Designing a minibinder against a gammaproteobacterial GTP pyrophosphokinase

The binder covers a patch of this GTP pyrophosphokinase made of one helix face, the loop after it and a neighboring strand. The patch mixes nonpolar side chains, positive charges and exposed backbone. All structures and effects described here come from calculation, with no experiment behind them.

Target sequence: MVVEGVGNLMHHIARCCQPIPGDEIVGFITQGRGISVHRADCDQLAELQSHAPERIVDAVWGESYSAGYSLVVRVVANDRSGLLRDITTILANEKVNVLGVASRSDTKQQLATIDMNIEIYNLQVLGRVLGKLNQVPDVIDARRLHGG

Starting binder, 93 residues: GSDDEELEELLSRALAVLEEVARDDDLSPEDKIRRIFEAAVDIVSTSDSDTIAVTVLLRLRAAASRRFGDDYSDAITEAFVEALDEFFERRSS

In silico complex, binder last:
């Protein structure tokens, strides 16, 4: 990841939008933490830009970026036996690194929500994974969450 | 929390098995991978939490990939899926 105009001093991925390679990105100069890198469409960035436009800097992904970025995928589904197994099999077959899984059930509506913290390198992999998750029987929706 | 402690305990045990088996010069890499995931099912089956057990298996898969490299990626995925199948079969019995 390369931030223009400030050299390679401190920078970090913003927790509010957790950009990954492939996202359009913009940097924001913070007073104590160097540069915070946001998605260009981040709502938090839009607020920062309106308040302190002079702190906005251009950012681009580095040519040979190889480290994965963590993000959360949420699957909402009709709760059933085998749901967790089916979802994790898809992630394993796509060679996606999963850092954590959390599940909760709404027993009144018989819905399951499964949040997975995964490591993704670019939007193509994320898009393919989300597409496959949305095709799983009983899955109502699978989407990337904003970080937070 | 106690869930974090259980996850770390089970993961530590699974990673110890990975290192022990990986050093066994009498086994092929494919046999090592199979042995590692078979032992991991026994470890994670002690948990009452499906999400903890699956997380340990997923973290073990990542560790195995780093240890054996991309040449064994398909073998690792196959062994992981077989471990998932066995784990969930034990729960349904």
């Amino acid at each position: 990841m390369v931030v223009e105009g400030v050299g390679n001093l401190m920078h970090h991925i913003a927790r509010c939008c957790q950009p990954i390679p492939g996202d359009e990105i913009v940097g924001f100069i913070t007073q104590g933490r160097g540069i915070s890198v946001h998605r260009a469409d981040c709502d938090q960035l839009a607020e920062l830009q309106s308040h302190a436009p002079e702190r906005i800097v251009d950012a681009v992904w580095g040519e040979s970026y190889s480290a994965g970025y963590s993000l959360v995928v949420r699957v909402v589904a009709n709760d059933r036996s085998g749901l967790l197994r089916d979802i994790t099999t898809i992630l394993a077959n796509e060679k996606v690194n999963v850092l954590g899984v959390a599940s909760r059930s709404d027993t009144k509506q018989q819905l399951a929500t499964i949040d997975m913290n995964i490591e993704i390198y670019n939007l193509q992999v994320l898009g393919r994974v989300l597409g496959k998750l949305n095709q799983v029987p009983d899955v109502i929706d699978a989407r990337r969450l904003h970080g937070g | 929390g106690s869930d974090d402690e259980e996850l770390e305990e089970l993961l530590s045990r699974a990673l110890a098995v990975l290192e022990e088996v990986a050093r066994d010069d009498d086994l092929s890499p494919e046999d090592k991978i199979r042995r590692i995931f078979e032992a991991a099912v026994d470890i994670v089956s002690t948990s009452d939490s499906d999400t903890i057990a699956v997380t340990v298996l997923l973290r073990l898969r990542a560790a195995a990939s780093r240890r054996f490299g991309d040449d064994y990626s398909d073998a690792i995925t196959e062994a992981f899926v077989e471990a998932l199948d066995e784990f969930f079969e034990r729960r349904s019995s």

The target's helix carries Leu84, Arg85, Thr88 and Ala92, its loop Lys95 to Val98, and its strand Leu99 to Ser103. The binder meets them with helix 3 (including positions 51 to 61) and helix 4 (including 73 to 89). Each variant is compared with the parent sequence, the best design up to that point. Changes are always in the binder.

Q: What does L58V+R59L+S73A do to the starting design?

A: It is predicted to impair binding severely. In the parent sequence, binder Leu58 and Arg59 rest against target Val98 and Leu99, and binder Ser73 hydrogen-bonds to target Lys95. Alanine cannot make that bond, and valine has less reach than leucine, but the variant has no reliable modelled placement, so the cause is uncertain.

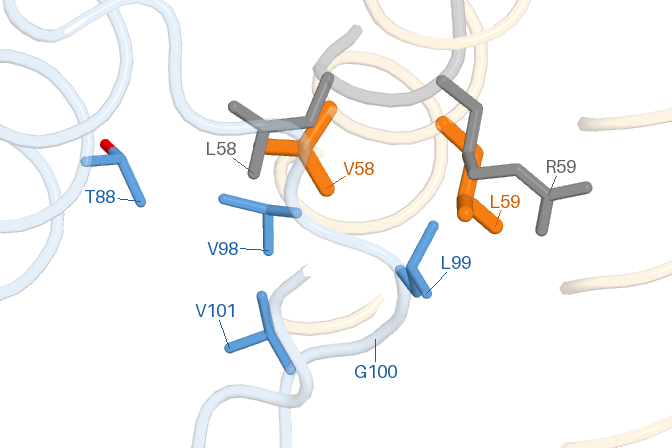
L58V and R59L near target Val98 and Leu99, with old side chains in gray, new ones in orange and target residues in blue. These views use one predicted model apiece and draw its polar contacts as dashes; the text goes by what most predictions agree on, which may be fewer bonds.

Q: How does L7E+R13E+F80M fare?

A: The modelled interaction gets stronger, and this becomes the parent sequence. Binder positions 7 and 13, in helix 1, make no lasting target contact before or after, and Met80 lies against target Ala92 as Phe80 did. Elsewhere, binder Glu89 gains a salt bridge to target Arg85 and binder Leu58 reaches target Thr88, while binder Arg61 loses contact with target Ala92 and Val96. Added negative charge may suit this positive patch, but no single change can be credited.

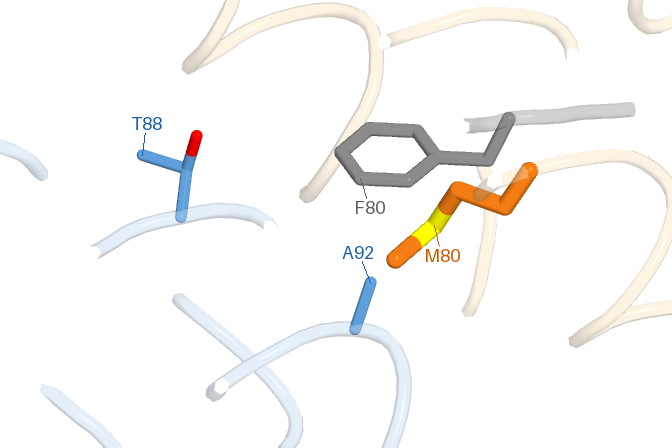
F80M beside target Thr88 and Ala92.

Q: What follows from T51L+T55L?

A: Predicted affinity falls. Both binder threonines face the target strand. Leu51 keeps the contact with target Val101 and adds Ser103, but Leu55 retains only Gly100, losing Val101. Binder Met80 also leaves target Ala92. Larger side chains may fit poorly this close to the strand.

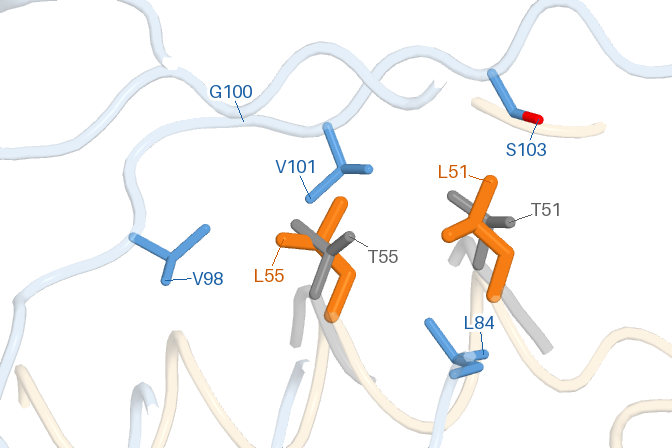
T51L and T55L facing target Gly100, Val101 and Ser103.

Q: What is the effect of R61F+F88H?

A: It is predicted to destabilize the complex greatly. Binder Arg61 lay against target Lys95, and binder Phe88 covered target Leu84 and Arg85. No dependable binding arrangement emerges for the variant. Possibly a rigid ring suits the polar loop poorly, or histidine makes a poorer nonpolar cover.

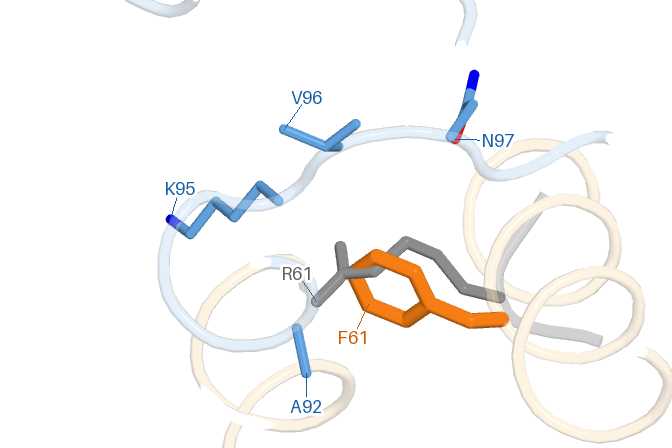
R61F, laid onto the parent's pose, near target Ala92, Lys95, Val96 and Asn97.

Q: What happens with R59Q+D74Q+E89N?

A: Predicted affinity stays about level, so the parent is kept. Binder Gln59 hydrogen-bonds to the backbone of target Leu99, where arginine packed. Binder Gln74 gives up the salt bridge to target Lys95, and binder Asn89 trades the one to target Arg85 for a hydrogen bond. New backbone bonds, including binder Thr55 to target Val101, may offset the losses.

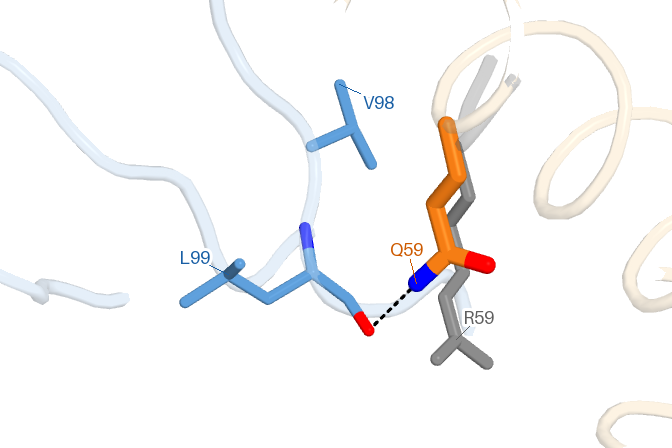
R59Q next to target Val98 and Leu99.

Q: How does A62Q+E89W compare?

A: The modelled interaction is essentially unchanged. Binder Ala62 only grazes target Asn97, and glutamine merely brushes Asn97 and Glu119. Binder Trp89 loses the salt bridge to target Arg85 and finds no stable partner, which suggests that this bridge is dispensable.

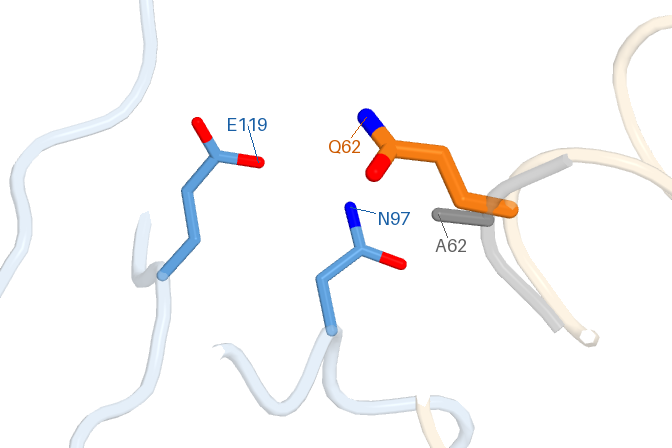
A62Q near target Asn97 and Glu119.

Q: What comes of T51R+D85E+E89W?

A: This combination is expected to hurt. Binder Arg51 hydrogen-bonds to the backbone of target Val101, where threonine packed, and touches Ala102. However, binder positions 85 and 89 both lose their salt bridges to target Arg85, and binder Phe88 slips off target Leu84. Since E89W was tolerated before, the cost may come from bulk at 51 or from leaving Arg85 unpaired, even though Glu85 keeps its charge.

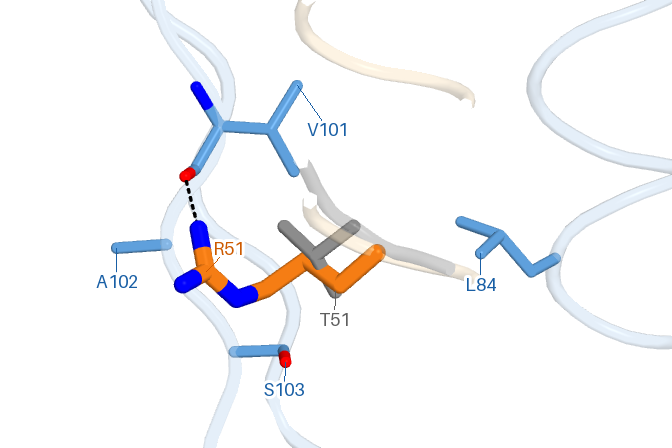
T51R by target Val101, Ala102 and Ser103.

Q: What does L58G+F88Y do?

A: It is expected neither to help nor to hurt. Binder Leu58 sat against target Thr88 and Val98, whereas glycine only skims Asn97 to Leu99. Binder Tyr88 stays on target Arg85, leaves Leu84 and hydrogen-bonds to target Thr88. That bond may compensate for lost packing; in any case, leucine is not indispensable at 58.

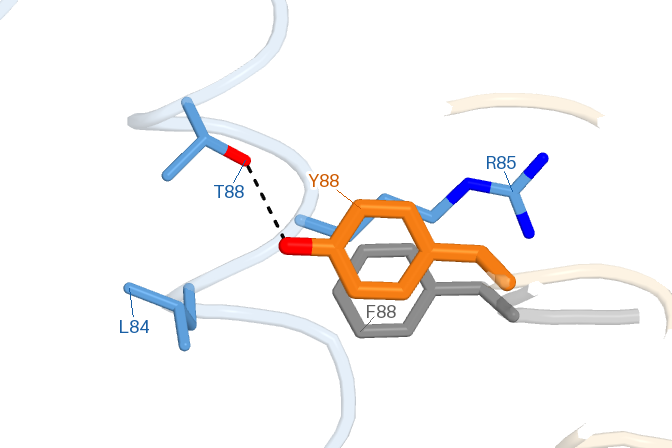
F88Y with target Leu84, Arg85 and Thr88.

Q: How does D50S+V54A+L58M turn out?

A: The modelled interaction gets weaker. Binder position 50 stays marginal to target Leu84, and Met58 preserves leucine's contacts. The clearest difference is at binder position 54: valine nestled against target Leu84 and Thr88, while alanine hardly reaches Thr88. Lost nonpolar packing there is the likeliest explanation.

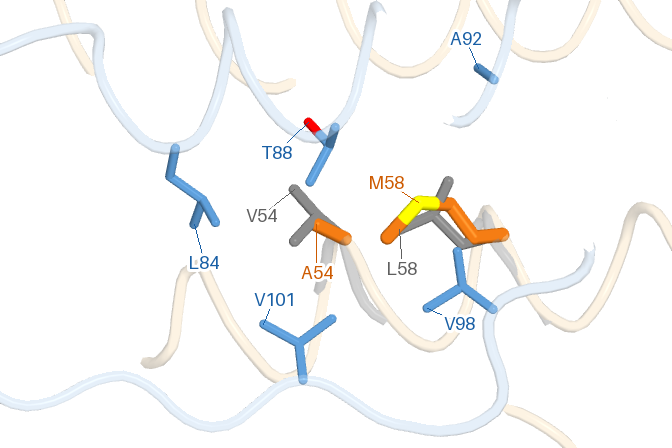
L58M and V54A among target Leu84, Thr88 and Val98.

Q: What is the result of L84R+F88L?

A: Predicted affinity falls sharply. Binder Leu84 lightly touched the target helix. Arginine there hydrogen-bonds to target Thr88, Thr89 and the Arg85 backbone, but brings its positive charge close to that of Arg85. Binder Leu88 no longer covers target Leu84, and binder Glu89 loses its salt bridge. Repulsion and reduced packing probably outweigh the new bonds.

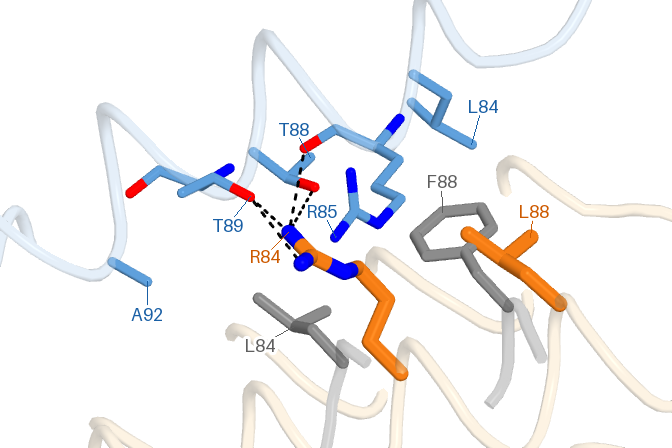
L84R and F88L opposite target Leu84, Arg85, Thr88 and Thr89.

Q: What about R59Y+R61I?

A: The pair is predicted to impair binding heavily. Binder Tyr59 gives up arginine's contact with target Leu99 and scarcely meets Val98. Binder Ile61 lies against target Ala92 instead of Lys95, and its side chain cannot hydrogen-bond to the loop. As with R61F, a nonpolar residue may be unwelcome here, though neither was tried alone.

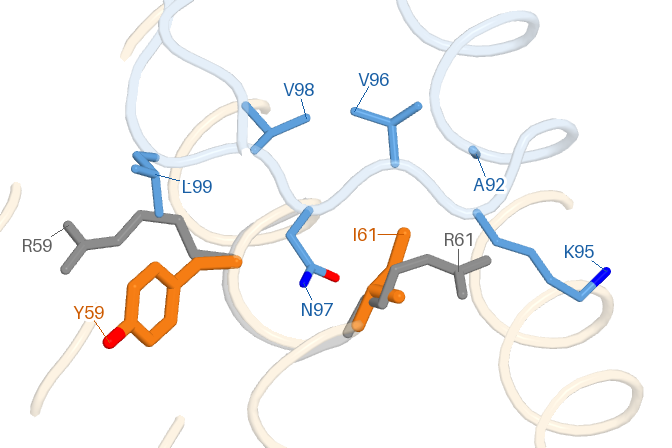
R61I and R59Y along target Ala92, Lys95, Val98 and Leu99.

Q: How does M80F+F88Y perform?

A: Predicted binding holds roughly steady. The restored binder Phe80 contacts target Ala92 as methionine did, and binder Tyr88 keeps target Arg85 but not Leu84. Binder Arg61 gains hydrogen bonds to the loop while Glu89 loses its salt bridge. Either residue seems acceptable at 80, so F80M may not explain the earlier gain.

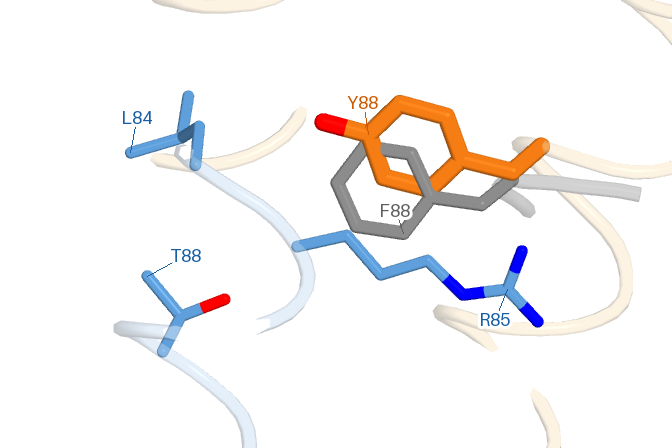
F88Y alongside target Leu84, Arg85 and Thr88.

Q: What does L58Y+D85F+F88M bring?

A: The modelled interaction gets much weaker, with no trustworthy docked structure to inspect. The changes remove binder Asp85's charge pairing with target Arg85 and the binder Phe88 ring over target Leu84 and Arg85. Tyrosine might also crowd target Thr88 and Val98, where binder Leu58 fitted.

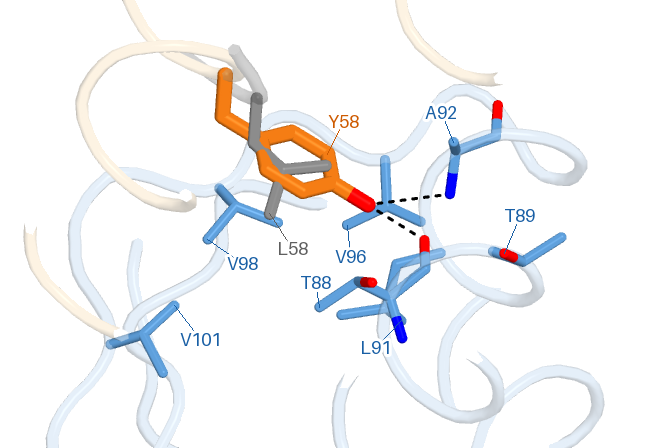
L58Y near target Thr88, Ala92 and Val98.

Q: What happens under D50W+L58S+D74S?

A: These changes are expected to hurt badly, and the binder's position is left unresolved. In the parent, binder Asp50 grazes target Leu84, binder Leu58 meets target Thr88 and Val98, and binder Asp74 pairs with target Lys95. Earlier variants tolerated losing either of the latter side chains, so their combined loss or the bulky tryptophan may be responsible.

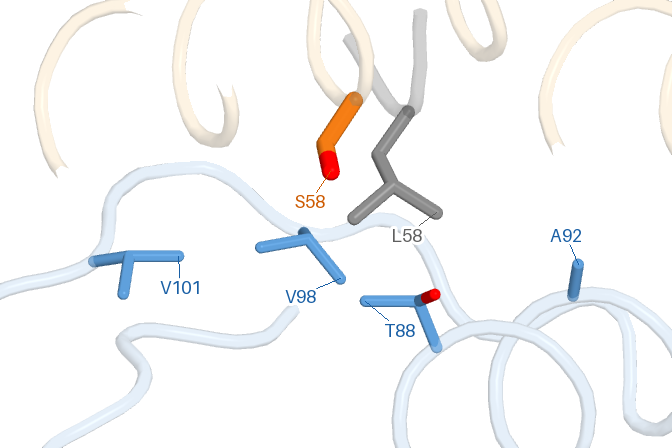
L58S near target Thr88, Ala92 and Val98.

Q: What is the effect of R61Q+E89D?

A: It is predicted to stabilize the complex, and both changes are carried forward. Where arginine lay against target Lys95, binder Gln61 packs against target Ala92 and hydrogen-bonds to its backbone. Binder Asp89 keeps the salt bridge to target Arg85. Binder Thr55 also bonds to the target Val101 backbone, and binder Leu58 and Leu84 gain packing on the target helix. A neutral amide near Lys95 may let the binder settle closer, though the two changes were not tested apart.

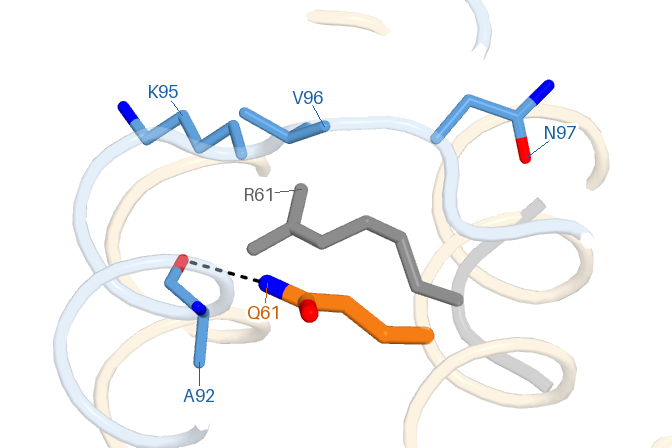
R61Q beside target Ala92, Lys95, Val96 and Asn97.

This variant, L7E+R13E+R61Q+F80M+E89D relative to the start, is the best overall. Its interface is confidently modelled, and it is predicted to bind better than the starting design.

Final sequence: GSDDEEEEELLSEALAVLEEVARDDDLSPEDKIRRIFEAAVDIVSTSDSDTIAVTVLLRLQAAASRRFGDDYSDAITEAMVEALDEFFDRRSS

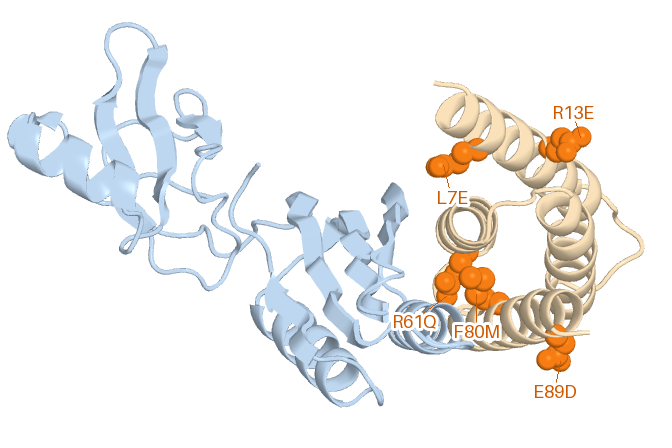
The whole final complex, with the target pale blue, the binder pale orange and side chains that differ from the start as orange spheres.

The predictions, all drawn from combined changes, favor a binder that covers target Leu84, Thr88, Ala92 and Val98 with nonpolar side chains: valine at binder position 54, leucine at 84, methionine or phenylalanine at 80, and phenylalanine or tyrosine at 88. Leucine serves at 58, although glycine is tolerated alongside Tyr88. Compact threonines at 51 and 55 suit the target strand, and glutamine at 61 suits the backbone of target Ala92. Binder Asp85 and Asp89 pair with target Arg85, and binder Ser73 and Asp74 meet target Lys95, with the charges at 74 and 89 appearing replaceable. The predictions disfavor bulk at 51 and 55, shrinking 54, nonpolar residues at 61, replacing Asp85, histidine or aliphatic residues at 88, and positive charge beside target Arg85.